Designing a minibinder against an alpha/beta hydrolase from Bacillota

How does a small protein grip a surface that offers both bare backbone and greasy side chains? This site on a Bacillota alpha/beta hydrolase has a strand whose polar backbone needs hydrogen-bond partners, flanked by helices carrying hydrophobic groups and some charge. Every structure and binding outcome here comes from computational prediction, not measurement.

The target sequence: MSTATVRKERLEFKSGGTACVGYLYGKSTEIPKPCIIMGAGFGGTQDTPSMVAVATAFAQAGFHAFTFDYRNLGESEGEIRQLVSVSDQQEDFMQAIRYIKKHPAVDETRLGL

The starting 77-residue binder: SVELTDDELILRFPNGSNGFGVAVLFNDKDGDPVDVFMEIDDGKLVEASWKGKVEKVEVTYDKKKDLITARITFAPN

Computed backbone of the complex, before any changes:
């Protein structure tokens, strides 16, 4: 049924020496779909209403969506809280992509659209 | 919404208030992996990068609907 409940799974990945936290959204379906990875900008976190709404909308449409907190923000580690470093955040985003590409549900979603 | 043709992939989604990064992971029609990264702020594409057979990435913003359209155009072979 198209109304299957959107679920999210809390996951951790390393970026450099920092543990970052993200959430994988999706419905329980037999066939995985492409994955969309989302990172907040300008000091935001994965739990903002707009991030949650977008991730949920993609999951409702049958995609996987992975949102995450950059280092120093939200549930992710970091000693200097709320410090924003563009180069560090670019690395965190790339590591989130690399990490989620290996997740069993996402590896199967790379089958064509 | 998501639309895929031989020439492009189109994503439509609501605008985010603080700006955000989006990456899309999929296989093209030949089965080759395509990774696209987009940074979008205030309805505008700030940065894009990709791996795979992509020619360009464009973003347009419909203020009346508060809707972003991201268009990924595939490179010809």

The binder begins with its third strand paired against the target stretch from Cys35 to Gly39. Each step changes binder residues in the working design, the best so far, and is compared with it.

1. Q: Asp35, on the fourth strand, forms salt bridges with target Lys101 and Arg110. What does aspartate 35 to glutamate do to complex formation? A: Formation is predicted to be favoured, and the change is kept. Glu35 pairs only with Lys101, while binder Ser17 gains a hydrogen bond to the target Gly41 backbone. The longer side chain may let the binder settle more comfortably.

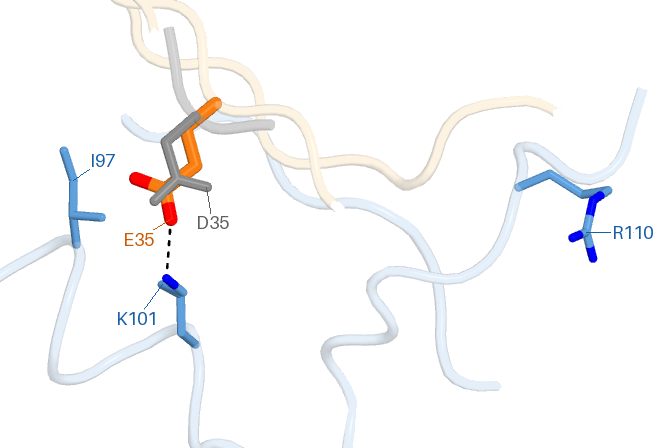
Aspartate 35 (gray) to glutamate (orange), with target Ile97, Lys101 and Arg110 (blue). Throughout, dashed lines are the polar contacts of just the one model drawn; some don't hold up in repeat predictions, and the text doesn't count them.

2. Q: Leu4, on the first strand, rests on target Leu111; Leu25, on the third, touches target Cys35, Ile37 and Lys101. With leucine 4 to phenylalanine and leucine 25 to alanine, does binding drop? A: Yes, predicted binding drops. The binder shifts: Phe4 adds target Phe63, and Ala25 bonds to the Ile37 backbone instead of Cys35. Either change could be disturbing the strand alignment.

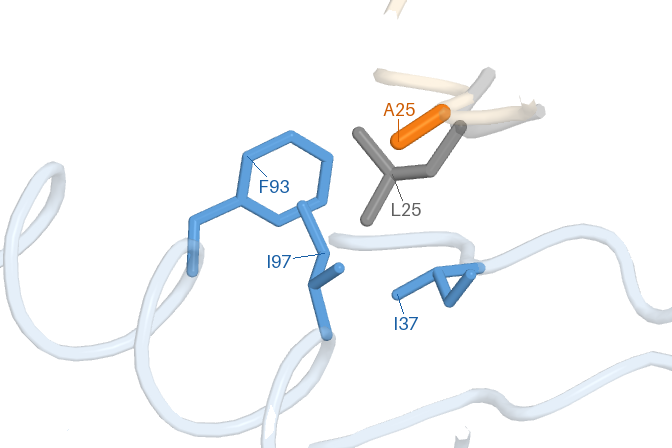
Leucine 25 to alanine near target Ile37, Phe93 and Ile97, with the old binder laid onto the new pose.

3. Q: Glu3 grazes target Leu113; Asn27 pairs backbones with target Glu108 and leans on Thr109. Do glutamate 3 to leucine and asparagine 27 to leucine favour the complex? A: It is predicted to be strongly disfavoured, and the binder cannot be placed reliably. Both positions may prefer polar groups, but their effects cannot be separated.

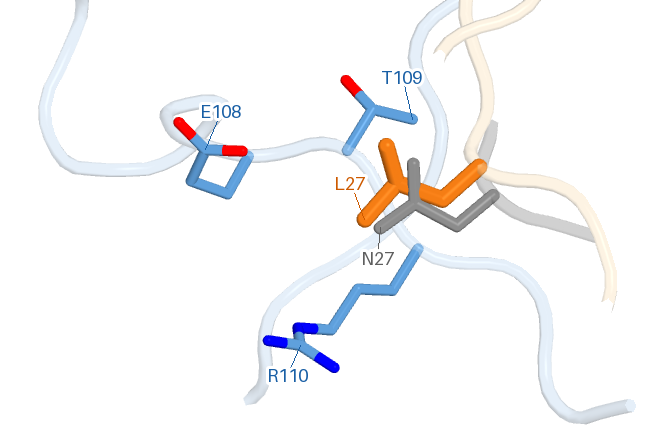
Asparagine 27 to leucine, with target Glu108, Thr109 and Arg110.

4. Q: Val22, midway along the third strand, sits against target Met38. Would valine 22 to phenylalanine alter binding? A: Yes, it is predicted to weaken. The ring still meets Met38, but the binder moves and Ser17 loses its hydrogen bonds to target Gly41 and Ser50. The space probably suits something smaller.

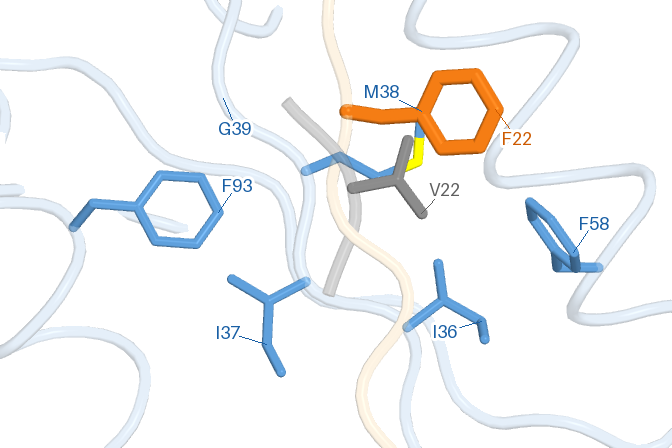
Valine 22 to phenylalanine, with target Ile36, Met38 and Phe58.

5. Q: Asn27 lies against target Glu108 and Thr109. What does asparagine 27 to glutamine do to complex formation? A: Formation is predicted to be essentially unaffected, so Asn27 stays. Glutamine keeps the same contacts, plausibly because the hydrogen bond uses the backbone and either amide fits beside it.

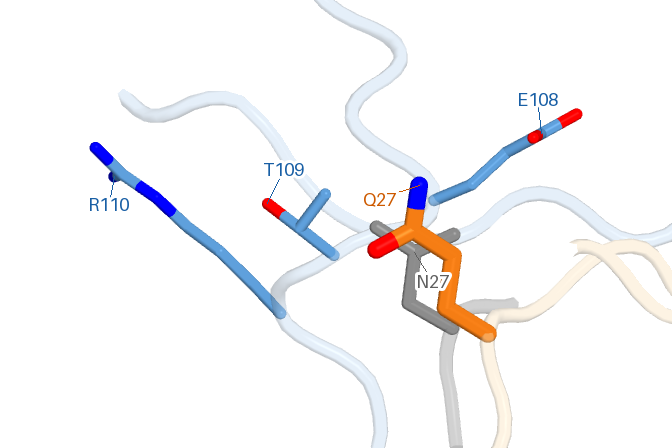
Asparagine 27 to glutamine, with target Glu108, Thr109 and Arg110.

6. Q: Leu4 rests on target Leu111. With leucine 4 to arginine, does binding drop? A: Yes, it drops in the model. Arginine gives up that contact and only brushes target Gly112 and Leu113. A long, positive side chain seems to find no useful partner here.

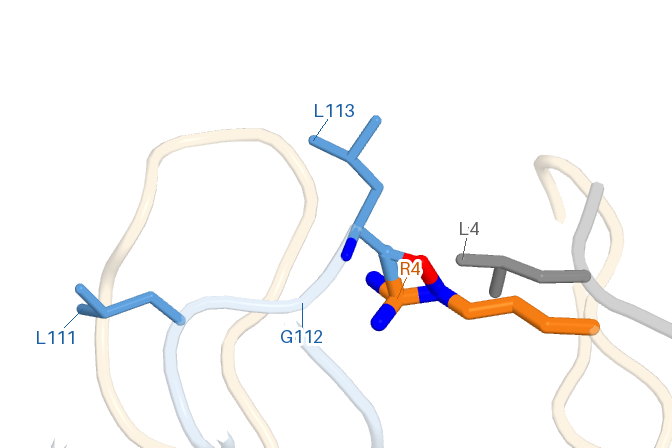
Leucine 4 to arginine, with target Leu111, Gly112 and Leu113.

7. Q: Gly21, on the third strand, pairs backbones with target Gly39. Is the complex favoured or disfavoured by glycine 21 to serine? A: It is predicted to be strongly favoured, and Ser21 joins the working design. Serine keeps the pairing and reaches target Phe93. It probably fills a small gap while steadying the strand, since it is less flexible than glycine.

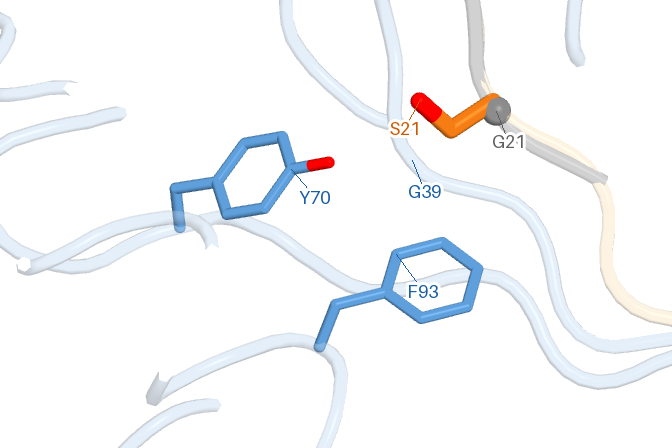
Glycine 21 to serine, with target Gly39, Tyr70 and Phe93.

8. Q: Phe26, late in the third strand, lightly touches target Pro34 and Leu111. Would phenylalanine 26 to valine alter binding? A: Yes, it is predicted to be much weaker. Valine actually sits more firmly on Pro34, so the local contacts do not explain the loss. The ring may help support the binder's own shape.

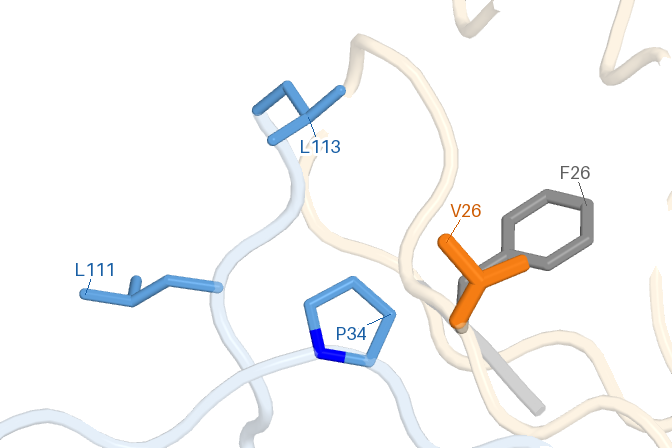
Phenylalanine 26 to valine, with target Pro34, Leu111 and Leu113.

9. Q: Gly19, in the loop before the third strand, skims target Gly41; Glu35 pairs with target Lys101. What do glycine 19 to leucine and glutamate 35 to methionine do to complex formation? A: Formation is predicted to be strongly disfavoured. Leu19 gains a backbone bond to Gly41, but uncharged Met35 loses the salt bridge. The missing charge, a stiffer loop or both could be responsible.

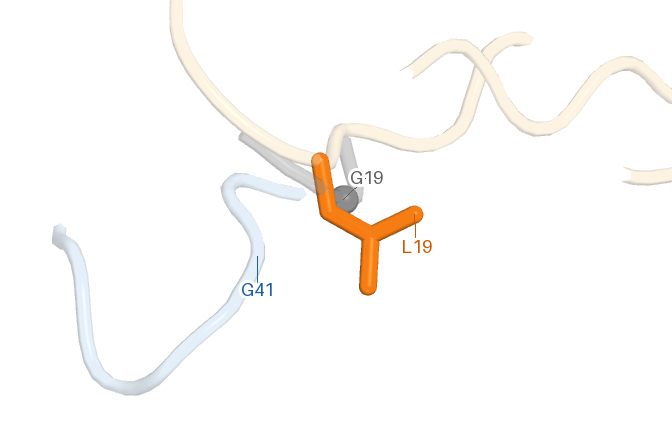
Glycine 19 to leucine, with target Gly41.

10. Q: Phe26 grazes target Pro34 and Leu111; Phe37, on the fourth strand, lies against target Phe93. With phenylalanine 26 to asparagine and phenylalanine 37 to asparagine, does binding drop? A: Yes, predicted binding drops sharply. The binder shifts, and neither asparagine holds a lasting contact. Small amides are probably poor substitutes for rings on these greasy patches, though each one's share is unknown.

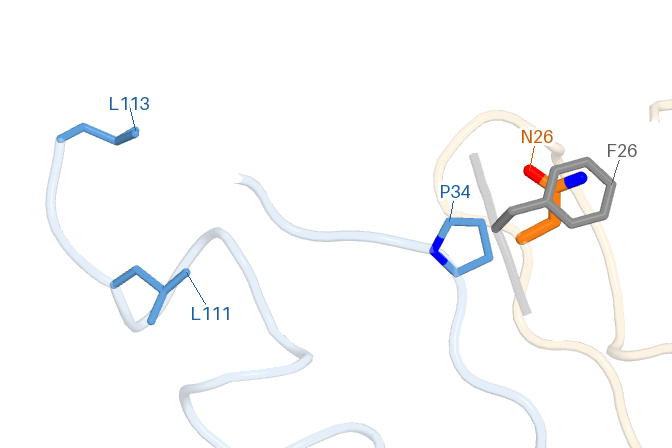
Phenylalanine 26 to asparagine, with target Pro34, Leu111 and Leu113.

11. Q: Val22 touches target Met38; Leu25 bonds to the target Cys35 backbone and rests on Ile37 and Lys101. Do valine 22 to alanine and leucine 25 to arginine favour the complex? A: It is predicted to be strongly disfavoured, with no dependable placement of the binder. Alanine offers less hydrophobic surface and arginine would put positive charge beside Lys101; either might hurt.

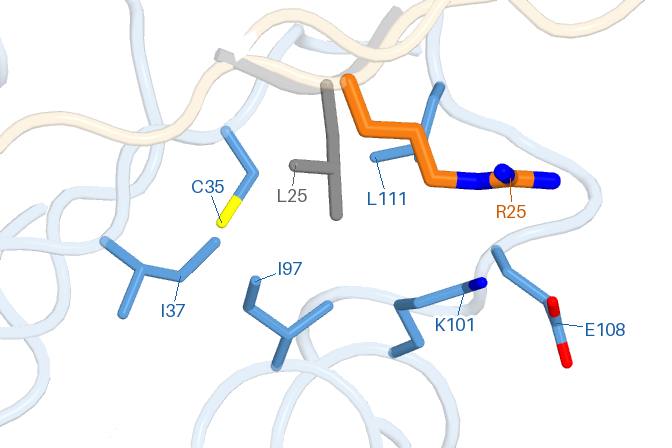
Leucine 25 to arginine near target Ile37, Ile97 and Lys101, with the variant laid onto the earlier pose.

12. Q: Asn15, in the loop, brushes target Ser50 and Val54; Phe20, opening the third strand, covers target Ala40 and Met51. Would asparagine 15 to glutamine with phenylalanine 20 to leucine alter binding? A: Yes, it is expected to weaken. Gln15 makes no stable contact, and Leu20 only skims the target from Met38 to Gly41. Losing the ring's broad face may contribute, though that change is not tested alone.

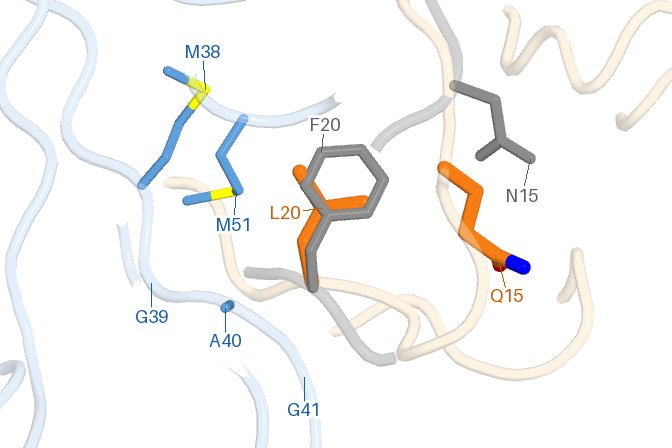
Phenylalanine 20 to leucine and asparagine 15 to glutamine, with target Met38, Ala40 and Met51.

13. Q: Ala23, on the third strand, nestles against target Ile37, Phe93 and Ile97; Leu25 touches target Ile37 and Lys101. What do alanine 23 to leucine and leucine 25 to valine do to complex formation? A: Formation is predicted to be strongly disfavoured. Backbone pairing survives, but Leu23 finds no new partner and Val25 loses Ile37. Crowding at 23, shorter reach at 25 or both may be the cause.

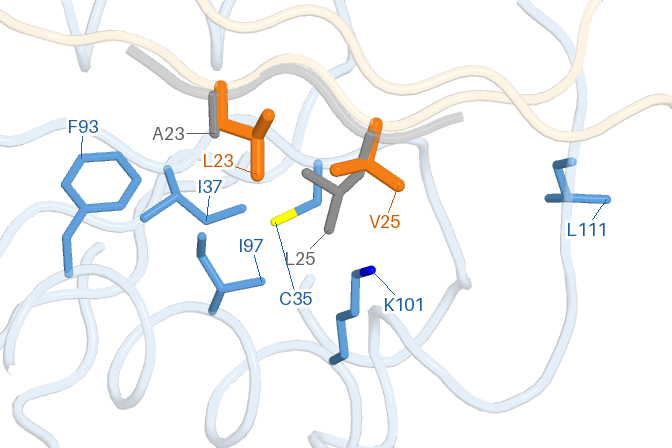
Alanine 23 to leucine and leucine 25 to valine, with target Ile37, Phe93, Ile97 and Lys101.

14. Q: Ser21 pairs with target Gly39 and touches Phe93. With serine 21 to phenylalanine, does binding drop? A: Yes, modelled binding drops steeply. The ring adds target Phe42 and Gln90, yet binder Pro14 and Ser17 lose contacts. Bulk here probably pushes the neighbouring loop out of place.

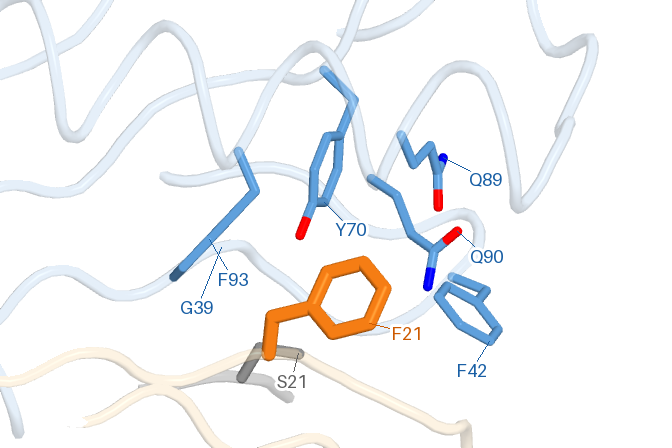
Serine 21 to phenylalanine, with target Gly39, Phe42, Gln90 and Phe93.

15. Q: Leu9, on the second strand, has no regular target partner; Ser17 hydrogen-bonds to target Gly41 and Ser50 and touches Met51. Do leucine 9 to methionine and serine 17 to leucine favour the complex? A: It is predicted to be disfavoured. Met9 just reaches target Leu113, while Leu17 rests on Ser50 and Met51 without the hydrogen bonds. That trade may be unprofitable, although Met9 could also matter.

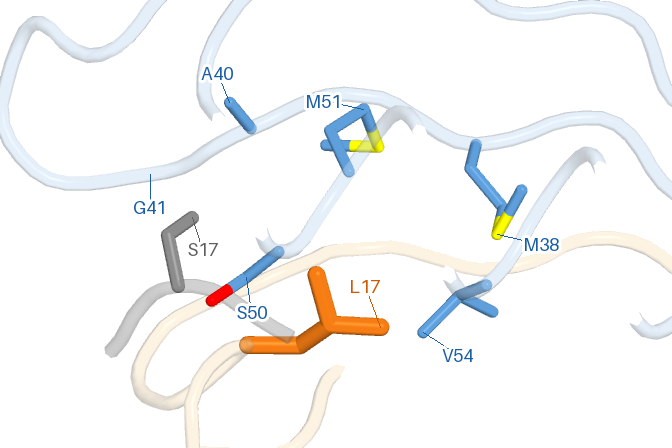
Serine 17 to leucine, with target Gly41, Ser50 and Met51.

16. Q: Asn18, in the loop, makes glancing contact with target Gly41 and Phe42. Would asparagine 18 to tyrosine alter binding? A: Yes, it is predicted to weaken greatly. Tyrosine finds no lasting partner, and binder Phe20 leaves target Met51. Asparagine readily adopts turn shapes that tyrosine resists, so the loop may be distorted.

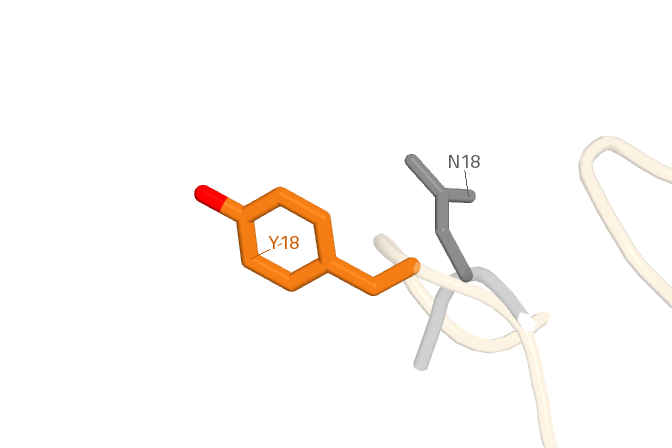
Asparagine 18 to tyrosine, with no target residue close enough to be drawn.

17. Q: Leu25 pairs with target Cys35 and rests on Ile37 and Lys101. What does leucine 25 to alanine, by itself, do to complex formation? A: Formation is predicted to be strongly disfavoured. Alanine retains only Lys101, losing Ile37 and the backbone bond. Leucine's hydrophobic reach probably holds this end of the strand in place, which also fits steps 2, 11 and 13.

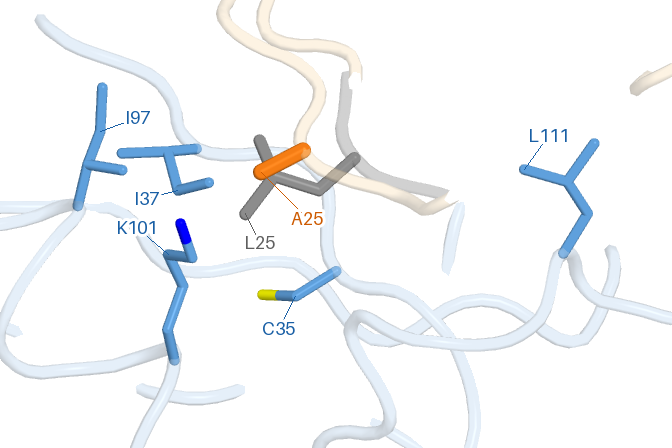
Leucine 25 to alanine, with target Cys35, Ile37 and Lys101.

18. Q: Ser21 sits by target Gly39 and Phe93. With serine 21 to aspartate, does binding drop? A: Yes, computed binding drops heavily. Asp21 keeps those contacts and adds a hydrogen bond to target Tyr70, but this probably cannot repay the cost of partly burying a charge. Together with steps 7 and 14, this points to a small, neutral side chain.

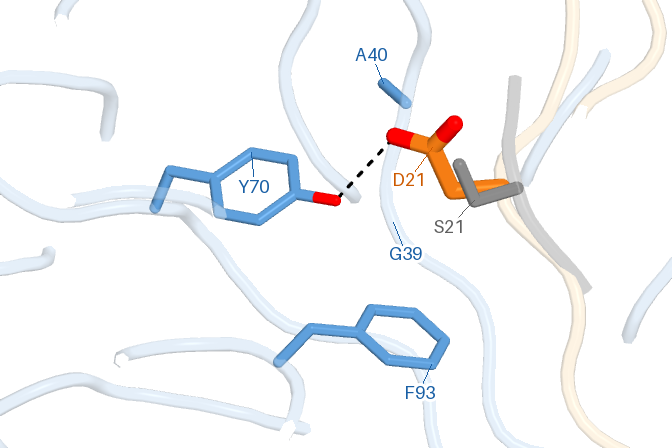
Serine 21 to aspartate, with target Gly39, Tyr70 and Phe93.

19. Q: Leu4 now has no consistent target contact; Gly16, in the loop, skims target Ser50, Met51 and Val54. Do leucine 4 to aspartate and glycine 16 to phenylalanine favour the complex? A: It is predicted to be favoured, and both changes are kept. Asp4 merely grazes target Leu113, while Phe16 settles onto Met38, Ser50, Met51 and Val54. Filling that largely greasy patch is a plausible reason, but neither change is isolated. Ser17 loses its hydrogen bonds here too, so they appear dispensable.

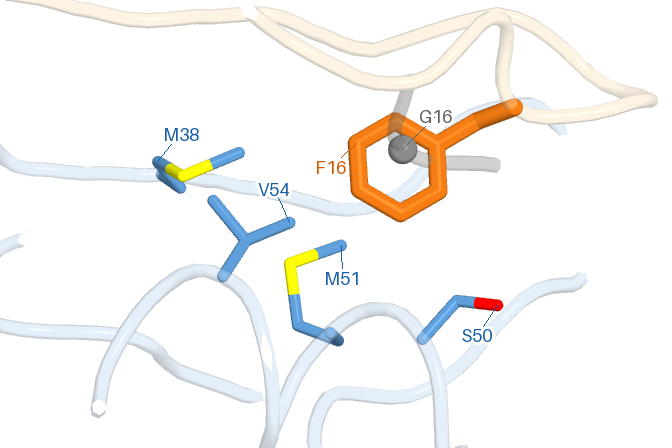
Glycine 16 to phenylalanine, with target Met38, Ser50, Met51 and Val54.

The best design overall comes from step 19 and carries Asp4, Phe16, Ser21 and Glu35. It is predicted to bind far better than the start, with a confidently modelled interface.

Its sequence: SVEDTDDELILRFPNFSNGFSVAVLFNDKDGDPVEVFMEIDDGKLVEASWKGKVEKVEVTYDKKKDLITARITFAPN

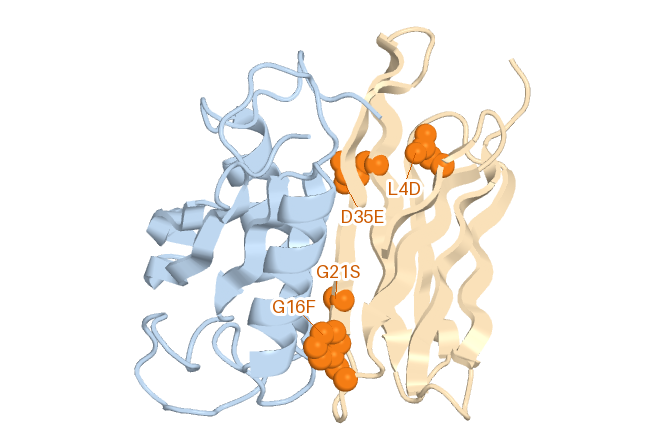
The whole final complex, target pale blue and binder pale orange, with side chains that differ from the start as orange spheres.

What does this target want from a binder? The predictions favour a strand in which binder positions 21, 23 and 25 pair with the backbone of target Gly39, Ile37 and Cys35. The side chains should be small and neutral at 21, probably small at 23, and leucine-sized and hydrophobic at 25, facing target Ile37, Phe93 and Ile97. Binder Phe37 also covers Phe93, and a glutamate at 35 meets target Lys101.

On the strand's other face, the predictions favour compact Val22 against target Met38 and an aromatic ring at 26 near target Pro34. Binder Phe13 and Phe16 extend the hydrophobic cover across target Met38, Met51, Val54 and Phe58. The loop does well with Asn18 and Gly19 beside target Gly41, and position 27 accepts either amide.

The predictions argue against bulk at 18, 21 or 22, negative charge at 21, arginine at 4, and shrinking 25 or 26. An extra contact seems to help only when the side chain also suits the space around it.